# Mutating a minibinder against a Copidosoma floridanum peptide

The target is probable salivary secreted peptide isoform X1 from Copidosoma floridanum.

Target sequence: MYGWMKTLVQLSALLVAVDCGRMRTSFEVGHRHPAENLVEHAEEKGRGSPDYSLSFSRTYVGDNYQVITMVAVKDVIASGGGAYAAIVAGGPGQTYVTLTYTVLRHADFHYEVKVYGKPPAFHKIP

Starting binder: SEMIRRLQAEAAELAEKAIREFEAEPPGSVPNAMLIEGARILLAMAQQVAESEGIEEELLRQLREVIRRTRAYIARLEAQ

A model of the two together, with the target as the first chain:
Amino acid sequence: MYGWMKTLVQLSALLVAVDCGRMRTSFEVGHRHPAENLVEHAEEKGRGSPDYSLSFSRTYVGDNYQVITMVAVKDVIASGGGAYAAIVAGGPGQTYVTLTYTVLRHADFHYEVKVYGKPPAFHKIP
Amino acid sequence: SEMIRRLQAEAAELAEKAIREFEAEPPGSVPNAMLIEGARILLAMAQQVAESEGIEEELLRQLREVIRRTRAYIARLEAQ
């Protein structure tokens, strides 16, 4: 592969994060709810590239039935491990959520992801 | 934010690396049409980074130079 092709691919991967402005080390989106259940509890950890930042996506579907009420994304590396995350699809009001992670070069990452949901309403009180 | 600044700086670094790699491509190793297309992609991406929110003046100057070099590169190939 030509060197300029590889470099362009690497640059294109960064453009989503550069333009998003939504990248955060830790965040919560949505609301806690009395009837909520923990439908996903995941851990994303590893090491980034020594040469360039990496971006990748993960989709959390839970039980594919409960409607998401809150997504909690926590960077468990206390001083900031040089990794960032954002929601790019789904989330509260949907049955899934897709996160994009960006890991700076030479960085470790360790995220804990909790997704809460509740069954759709069956009966409404008028 | 510091995170966005670091990503912008890495993007500027990659854009500069890319134009250096285009400029170093041996004559005749790749069809000119392919080089022109690739350089136009680089140009669009460098412009996108240069227009990103809150970009620091130093990085903006670096990106403007990459843009100038990329345009000159394309013009040189199109004149062949």

All structures and binding outcomes here are computed predictions, not measurements.

## L to I at position 42, M to Y at position 45

With I42 and Y45 in the binder, predicted binding is far weaker than for the starting design, our current lead. The original residues, on the binder's second helix, both meet target L8, and M45 also covers target L11, S12 and L15. A rigid tyrosine may fit this greasy surface less well than flexible methionine, but the mutant cannot be placed reliably and either mutation could be responsible.

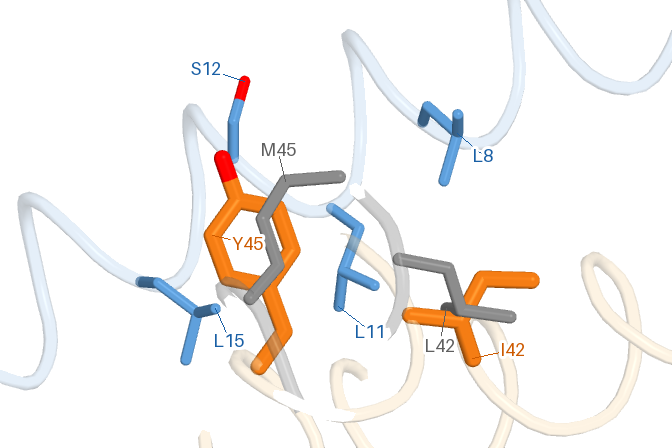
Binder M to Y at position 45 and L to I at position 42, old side chains gray and new orange, with target L8, L11, S12 and L15 in blue. Here and below, any dashes link polar atoms that lie close in one sampled model; the description keeps to bonds found in a majority of the models.

## L to V at position 42, Q to H at position 48

The binder with V42 and H48 should bind less avidly than the current lead. Valine may fall short of target L8, and histidine may not reproduce the way binder Q48 lies on target L15 and hydrogen-bonds to D19. Both are guesses, since the mutant's docking is uncertain.

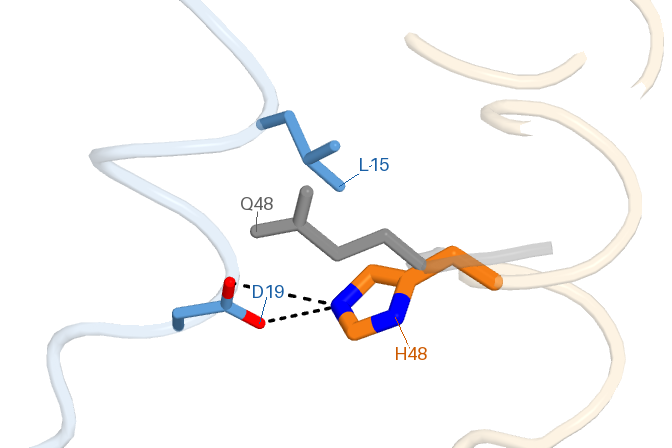
Binder Q to H at position 48, with target L15 and D19.

## A to S at position 15, K to F at position 17

Following the mutations to S15 and F17, predicted binding is reduced. Position 15 only grazes target L11 either way. Binder K17 rests against target T7 and Y52 and hydrogen-bonds to the tyrosine, whereas phenylalanine just brushes T7. That loss probably outweighs a new contact between binder V49 and target L15.

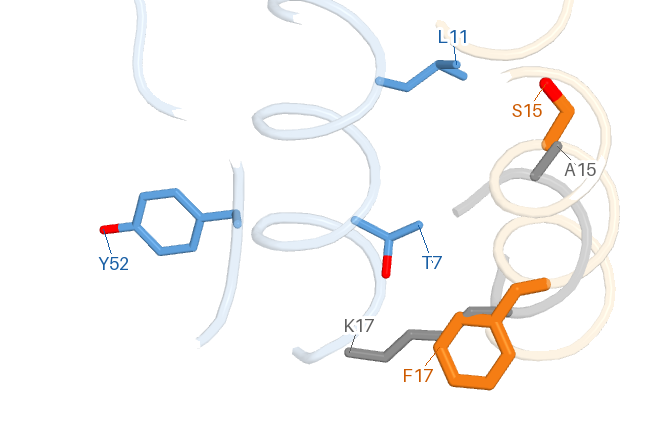
Binder K to F at position 17 and A to S at position 15, with target T7, L11 and Y52.

## L to Q at position 14, A to V at position 15

According to the structural model, Q14 with V15 leaves binding about the same, and the lead is unchanged. Binder L14 reaches target T7, Q10, L11, L14 and Y52; glutamine keeps only L11. Binder K17 also loses its packing with target T7 and its bond to Y52. Perhaps in compensation, binder V15 settles onto target L11 and binder I41 onto target L8.

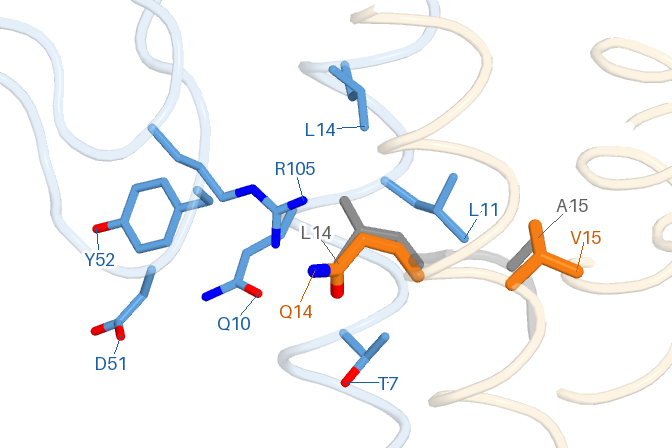
Binder L to Q at position 14 and A to V at position 15, with target T7, Q10, L11, L14 and Y52.

## A to V at position 18, L to F at position 35

With V18 and F35 in place, modelled binding is weaker than for the current lead. Binder A18 sits against target T7, and binder L35 against target W4. Both replacements are bulkier, so crowding is plausible, though there is no dependable complex in which to check it.

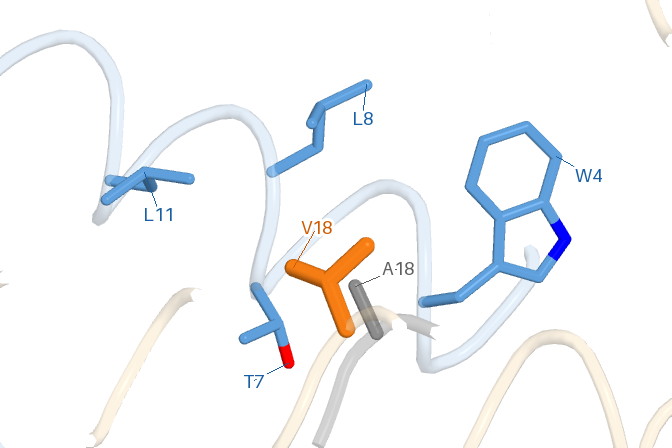
Binder A to V at position 18, with target W4, T7, L8 and L11.

## I to V at position 4, L to M at position 35

The binder with V4 and M35 should bind about as avidly as the current lead, and is not carried forward. Position 4 stays peripheral, skimming target V18, and methionine preserves the contact with target W4. Hydrogen bonds from binder K17 to target Y52 and binder E25 to target W4 disappear, suggesting that neither is essential.

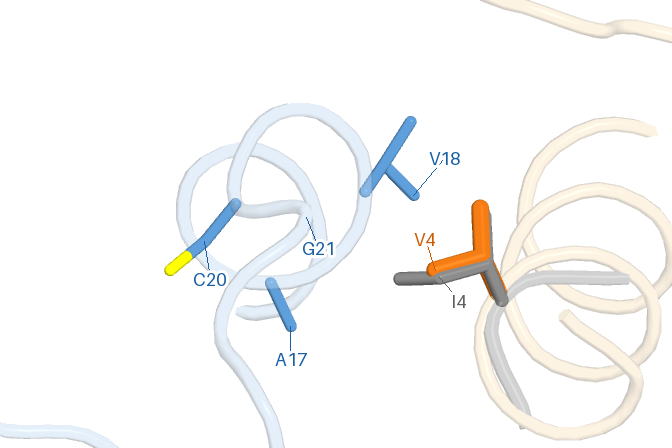
Binder I to V at position 4, with target A17 and V18.

## L to P at position 14, E to K at position 25

Following the mutations to P14 and K25, predicted binding is sharply reduced. No convincing complex emerges. Proline lacks a backbone amide hydrogen and probably distorts the first helix just where leucine met the target's helix and Y52. Lysine, meanwhile, cannot accept a hydrogen bond from target W4 as glutamate can.

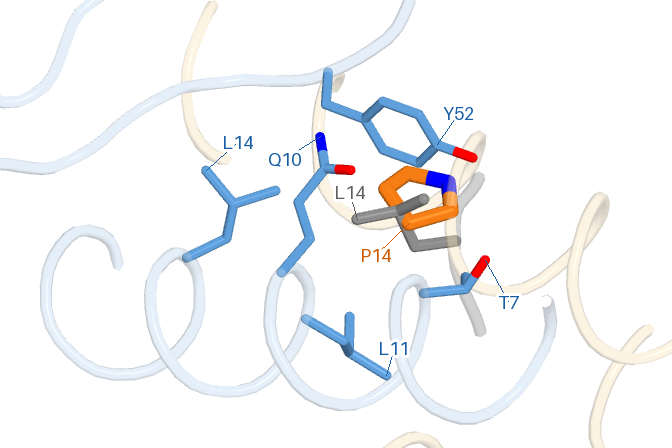
Binder L to P at position 14, with target T7, Q10, L11, L14 and Y52.

## K to R at position 17, A to Q at position 18

According to the model, R17 with Q18 greatly decreases binding. Both original residues lie against target T7, and the new contacts are uncertain. Arginine keeps the charge, so suspicion falls more on the added bulk at 18. That would fit the earlier valine mutant, although neither isolates this position.

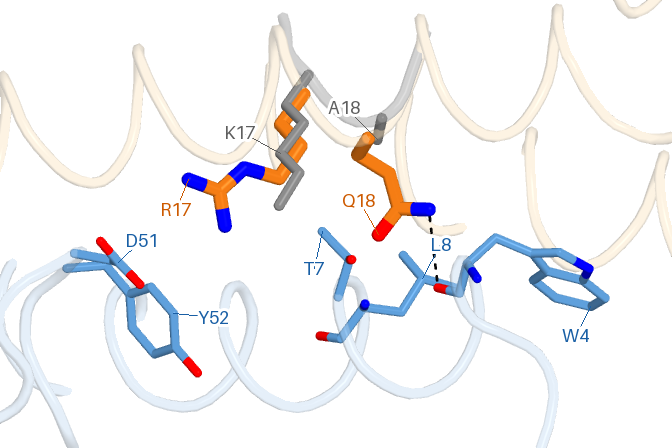
Binder A to Q at position 18 and K to R at position 17, with target W4, T7, L8 and Y52.

## L to N at position 14, K to M at position 17

With N14 and M17 in place, binding is expected to be weaker than for the current lead. The mutant's placement is unreliable, but short, polar asparagine seems a poor substitute for leucine against target L11 and L14, this time with no valine at binder position 15. Methionine also gives up lysine's hydrogen-bonding tip near target Y52.

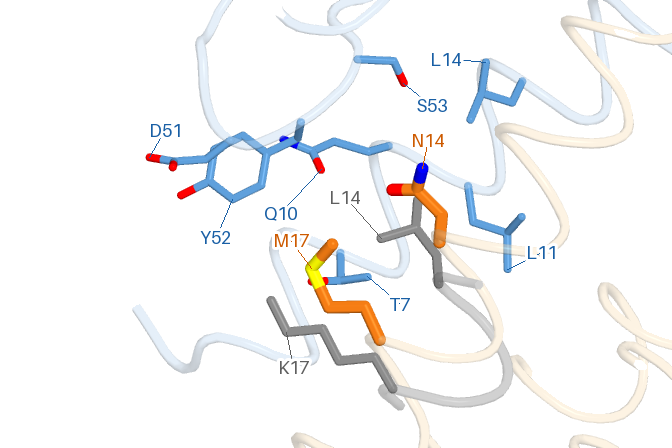
Binder L to N at position 14 and K to M at position 17, with target T7, L11, L14 and Y52.

## E to K at position 21, F to Y at position 22

The binder with K21 and Y22 should bind far less avidly than the current lead. Binder E21 lies over target G3 and W4 and hydrogen-bonds to T7, at the start of a helix, where negative charge is generally favorable. Binder F22 covers target W4 and L8. Either the charge reversal or a hydroxyl in that nonpolar patch could hurt; the modelled complex is too uncertain to say which.

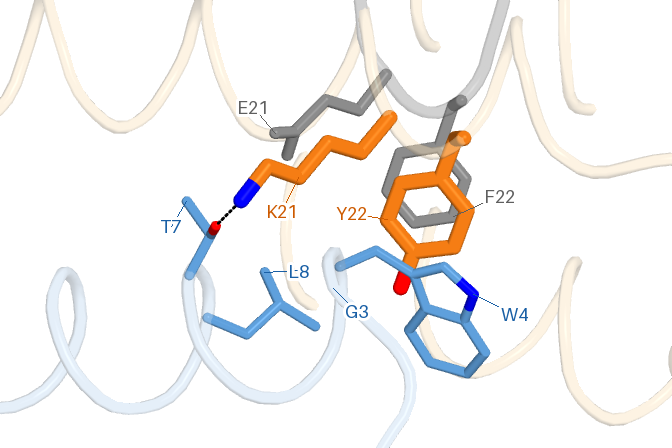
Binder E to K at position 21 and F to Y at position 22, with target G3, W4, T7 and L8.

## M to H at position 3, E to P at position 25

Following the mutations to H3 and P25, computed binding drops steeply. Binder M3 leans on target Y84, and the more polar histidine may do so less well. Proline removes the side-chain bond to target W4 and could reshape the binder's loop. Without a trustworthy structure, the cause stays open.

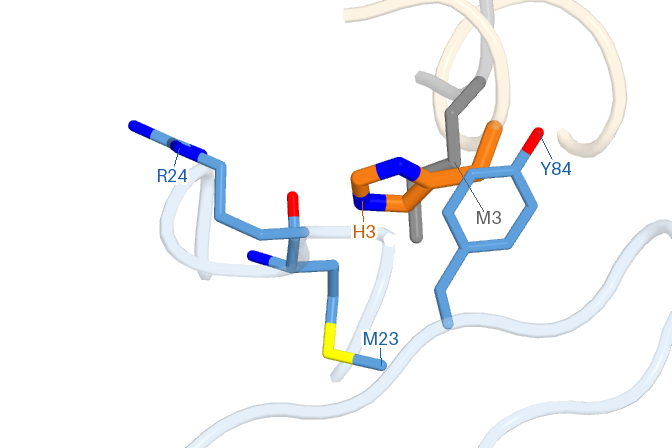
Binder M to H at position 3, overlaid on the lead's pose, with target M23, R24 and Y84.

## R to A at position 6, A to E at position 15

In the model, A6 with E15 strongly decreases binding. The binder finds no well-defined position. Alanine presumably forfeits arginine's contact with target L104, while glutamate would put a charge beside target L11, where shedding its water could be costly.

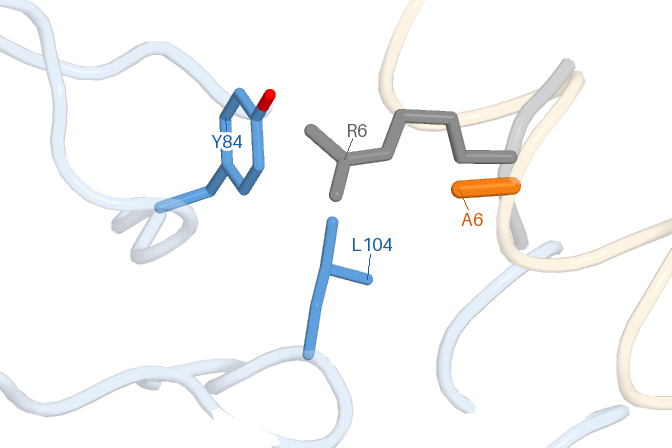
Binder R to A at position 6, with target Y84 and L104.

## R to E at position 6, E to S at position 10

With E6 and S10 in place, predicted binding is far stronger, and this mutant becomes the current lead. Where binder R6 rested on target L104, E6 forms a salt bridge with target R105 and a hydrogen bond to S53. Binder S10 gives up glutamate's contact with target L14 but keeps the bonds to the backbone and side chain of target S53, adding one to R105 and packing against Y52.

Nearby, binder E13 gains contact with target Y52, and binder K17 switches its hydrogen bond from target Y52 to T7. The mutations may cooperate, one matching the target loop's positive charge and the other letting it sit more snugly.

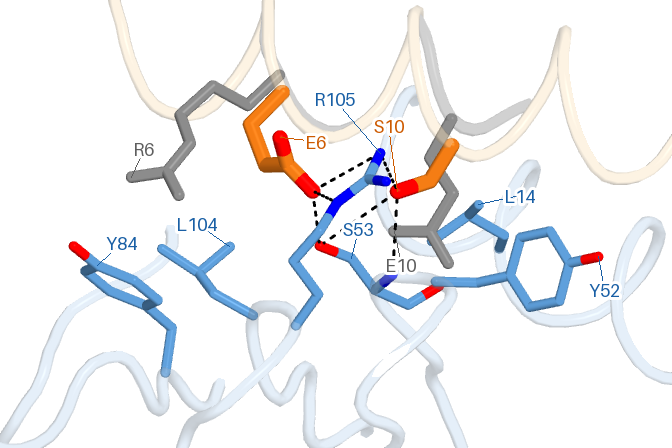
Binder E to S at position 10 and R to E at position 6, with target Y52, S53, L104 and R105.

## L to V at position 7, Q to R at position 48

The binder with V7 and R48 should bind more avidly than the current lead, and both mutations are kept. Position 7 moves from target A17, V18 and T102 onto target L14. At 48, a hydrogen bond to target D19 becomes a salt bridge, with the arginine also lying along target L15. Charge pairing, the smaller side chain's fit, or both could supply the gain.

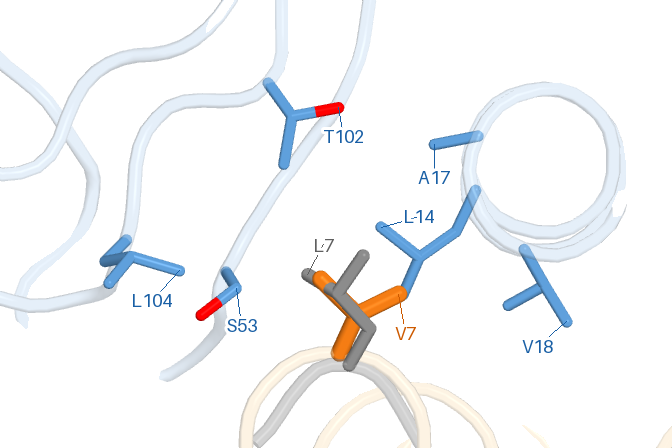
Binder L to V at position 7, with target L14, A17, V18 and T102.

## E to R at position 6, F to M at position 22

Following the mutations to R6 and M22, predicted binding falls far below the current lead's. Methionine still covers target W4 and L8. Arginine, however, loses the salt bridge to target R105 and merely skims G82, while binder S10 loses hold of target Y52 and the S53 backbone. Putting a positive charge back near target R105 looks the likelier cause.

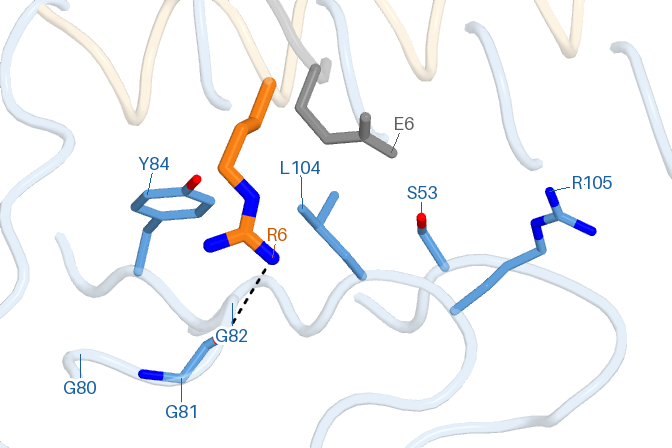
Binder E to R at position 6, with target S53, G82 and R105.

## V to L at position 7, S to E at position 10

According to the model, restoring L7 and E10 greatly decreases binding. Leucine shifts from target L14 to T102 and L104. Glutamate still bonds to target S53 and even makes a salt bridge to R105, but binder E6 loses its own bridge, binder E13 leaves target Y52, and binder K17 loses its bond to target T7. The larger residues seem to make their contacts at their neighbors' expense.

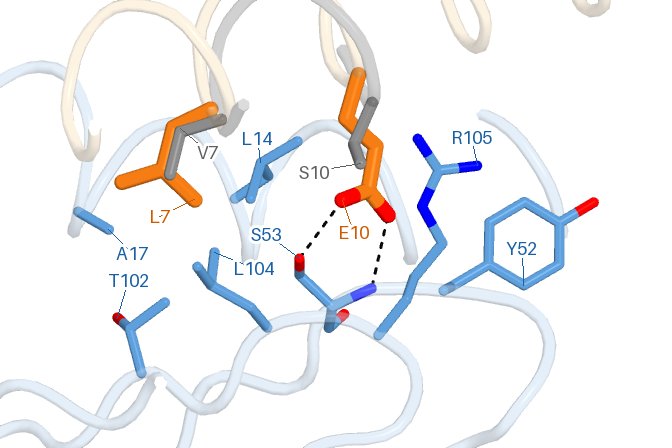
Binder S to E at position 10 and V to L at position 7, with target L14, S53, T102, L104 and R105.

## S to A at position 10, S to Y at position 52

With A10 and Y52 in the binder, predicted binding is far weaker than for the current lead. Lacking a hydroxyl, position 10 loses its bonds to target S53 and R105. The binder's E6 salt bridge goes too, and binder E13 and L14 come off target Y52. The new tyrosine engages target L15, V18 and D19, where serine hardly reached V18, but this apparently cannot offset the lost network.

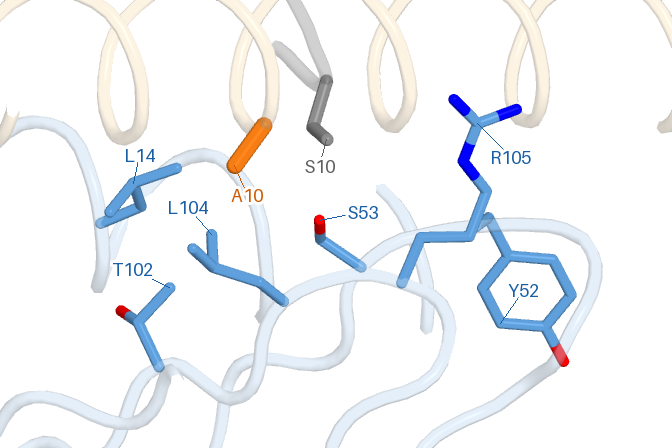
Binder S to A at position 10, with target L14, Y52, S53 and R105.

## The final design and what the target wants

The best design combines R to E at position 6, L to V at position 7, E to S at position 10 and Q to R at position 48, and is predicted to bind far better than the start.

Final sequence: SEMIREVQASAAELAEKAIREFEAEPPGSVPNAMLIEGARILLAMAQRVAESEGIEEELLRQLREVIRRTRAYIARLEAQ

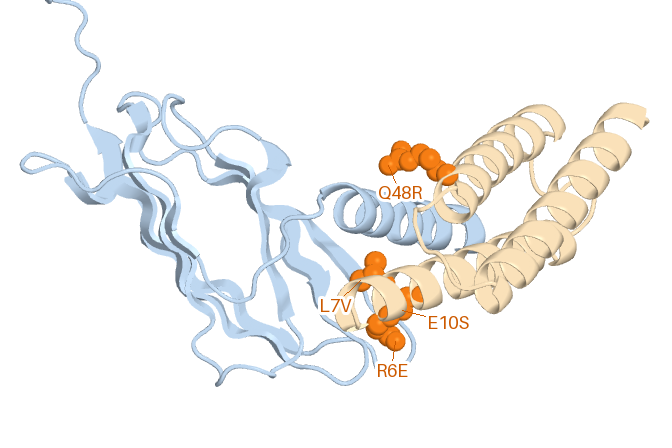
The final complex, target pale blue and binder pale orange, with side chains that differ from the start as orange spheres.

The predictions favor a hydrophobic face for the target's helix: binder V7, L14, F22, M34, L35, L42 and M45 cover it from target W4 to L15. Methionine appears acceptable at 35, and glutamine at 14 is tolerated alongside valine at 15.

Around that face, they favor matched polar groups: glutamates at binder 6 and 13 for target R105, a small hydroxyl at 10 for target S53 and R105, lysine at 17 and glutamate at 21 for target T7, and arginine at 48 for target D19.

They disfavor positive charge at 6 or 21, glutamate or alanine at 10, negative charge at 15, extra bulk at 18, aromatic rings at 17, 35 or 45, beta-branching at 42, and proline at 14 or 25. Because the mutations all come in pairs, each single-position preference remains an inference.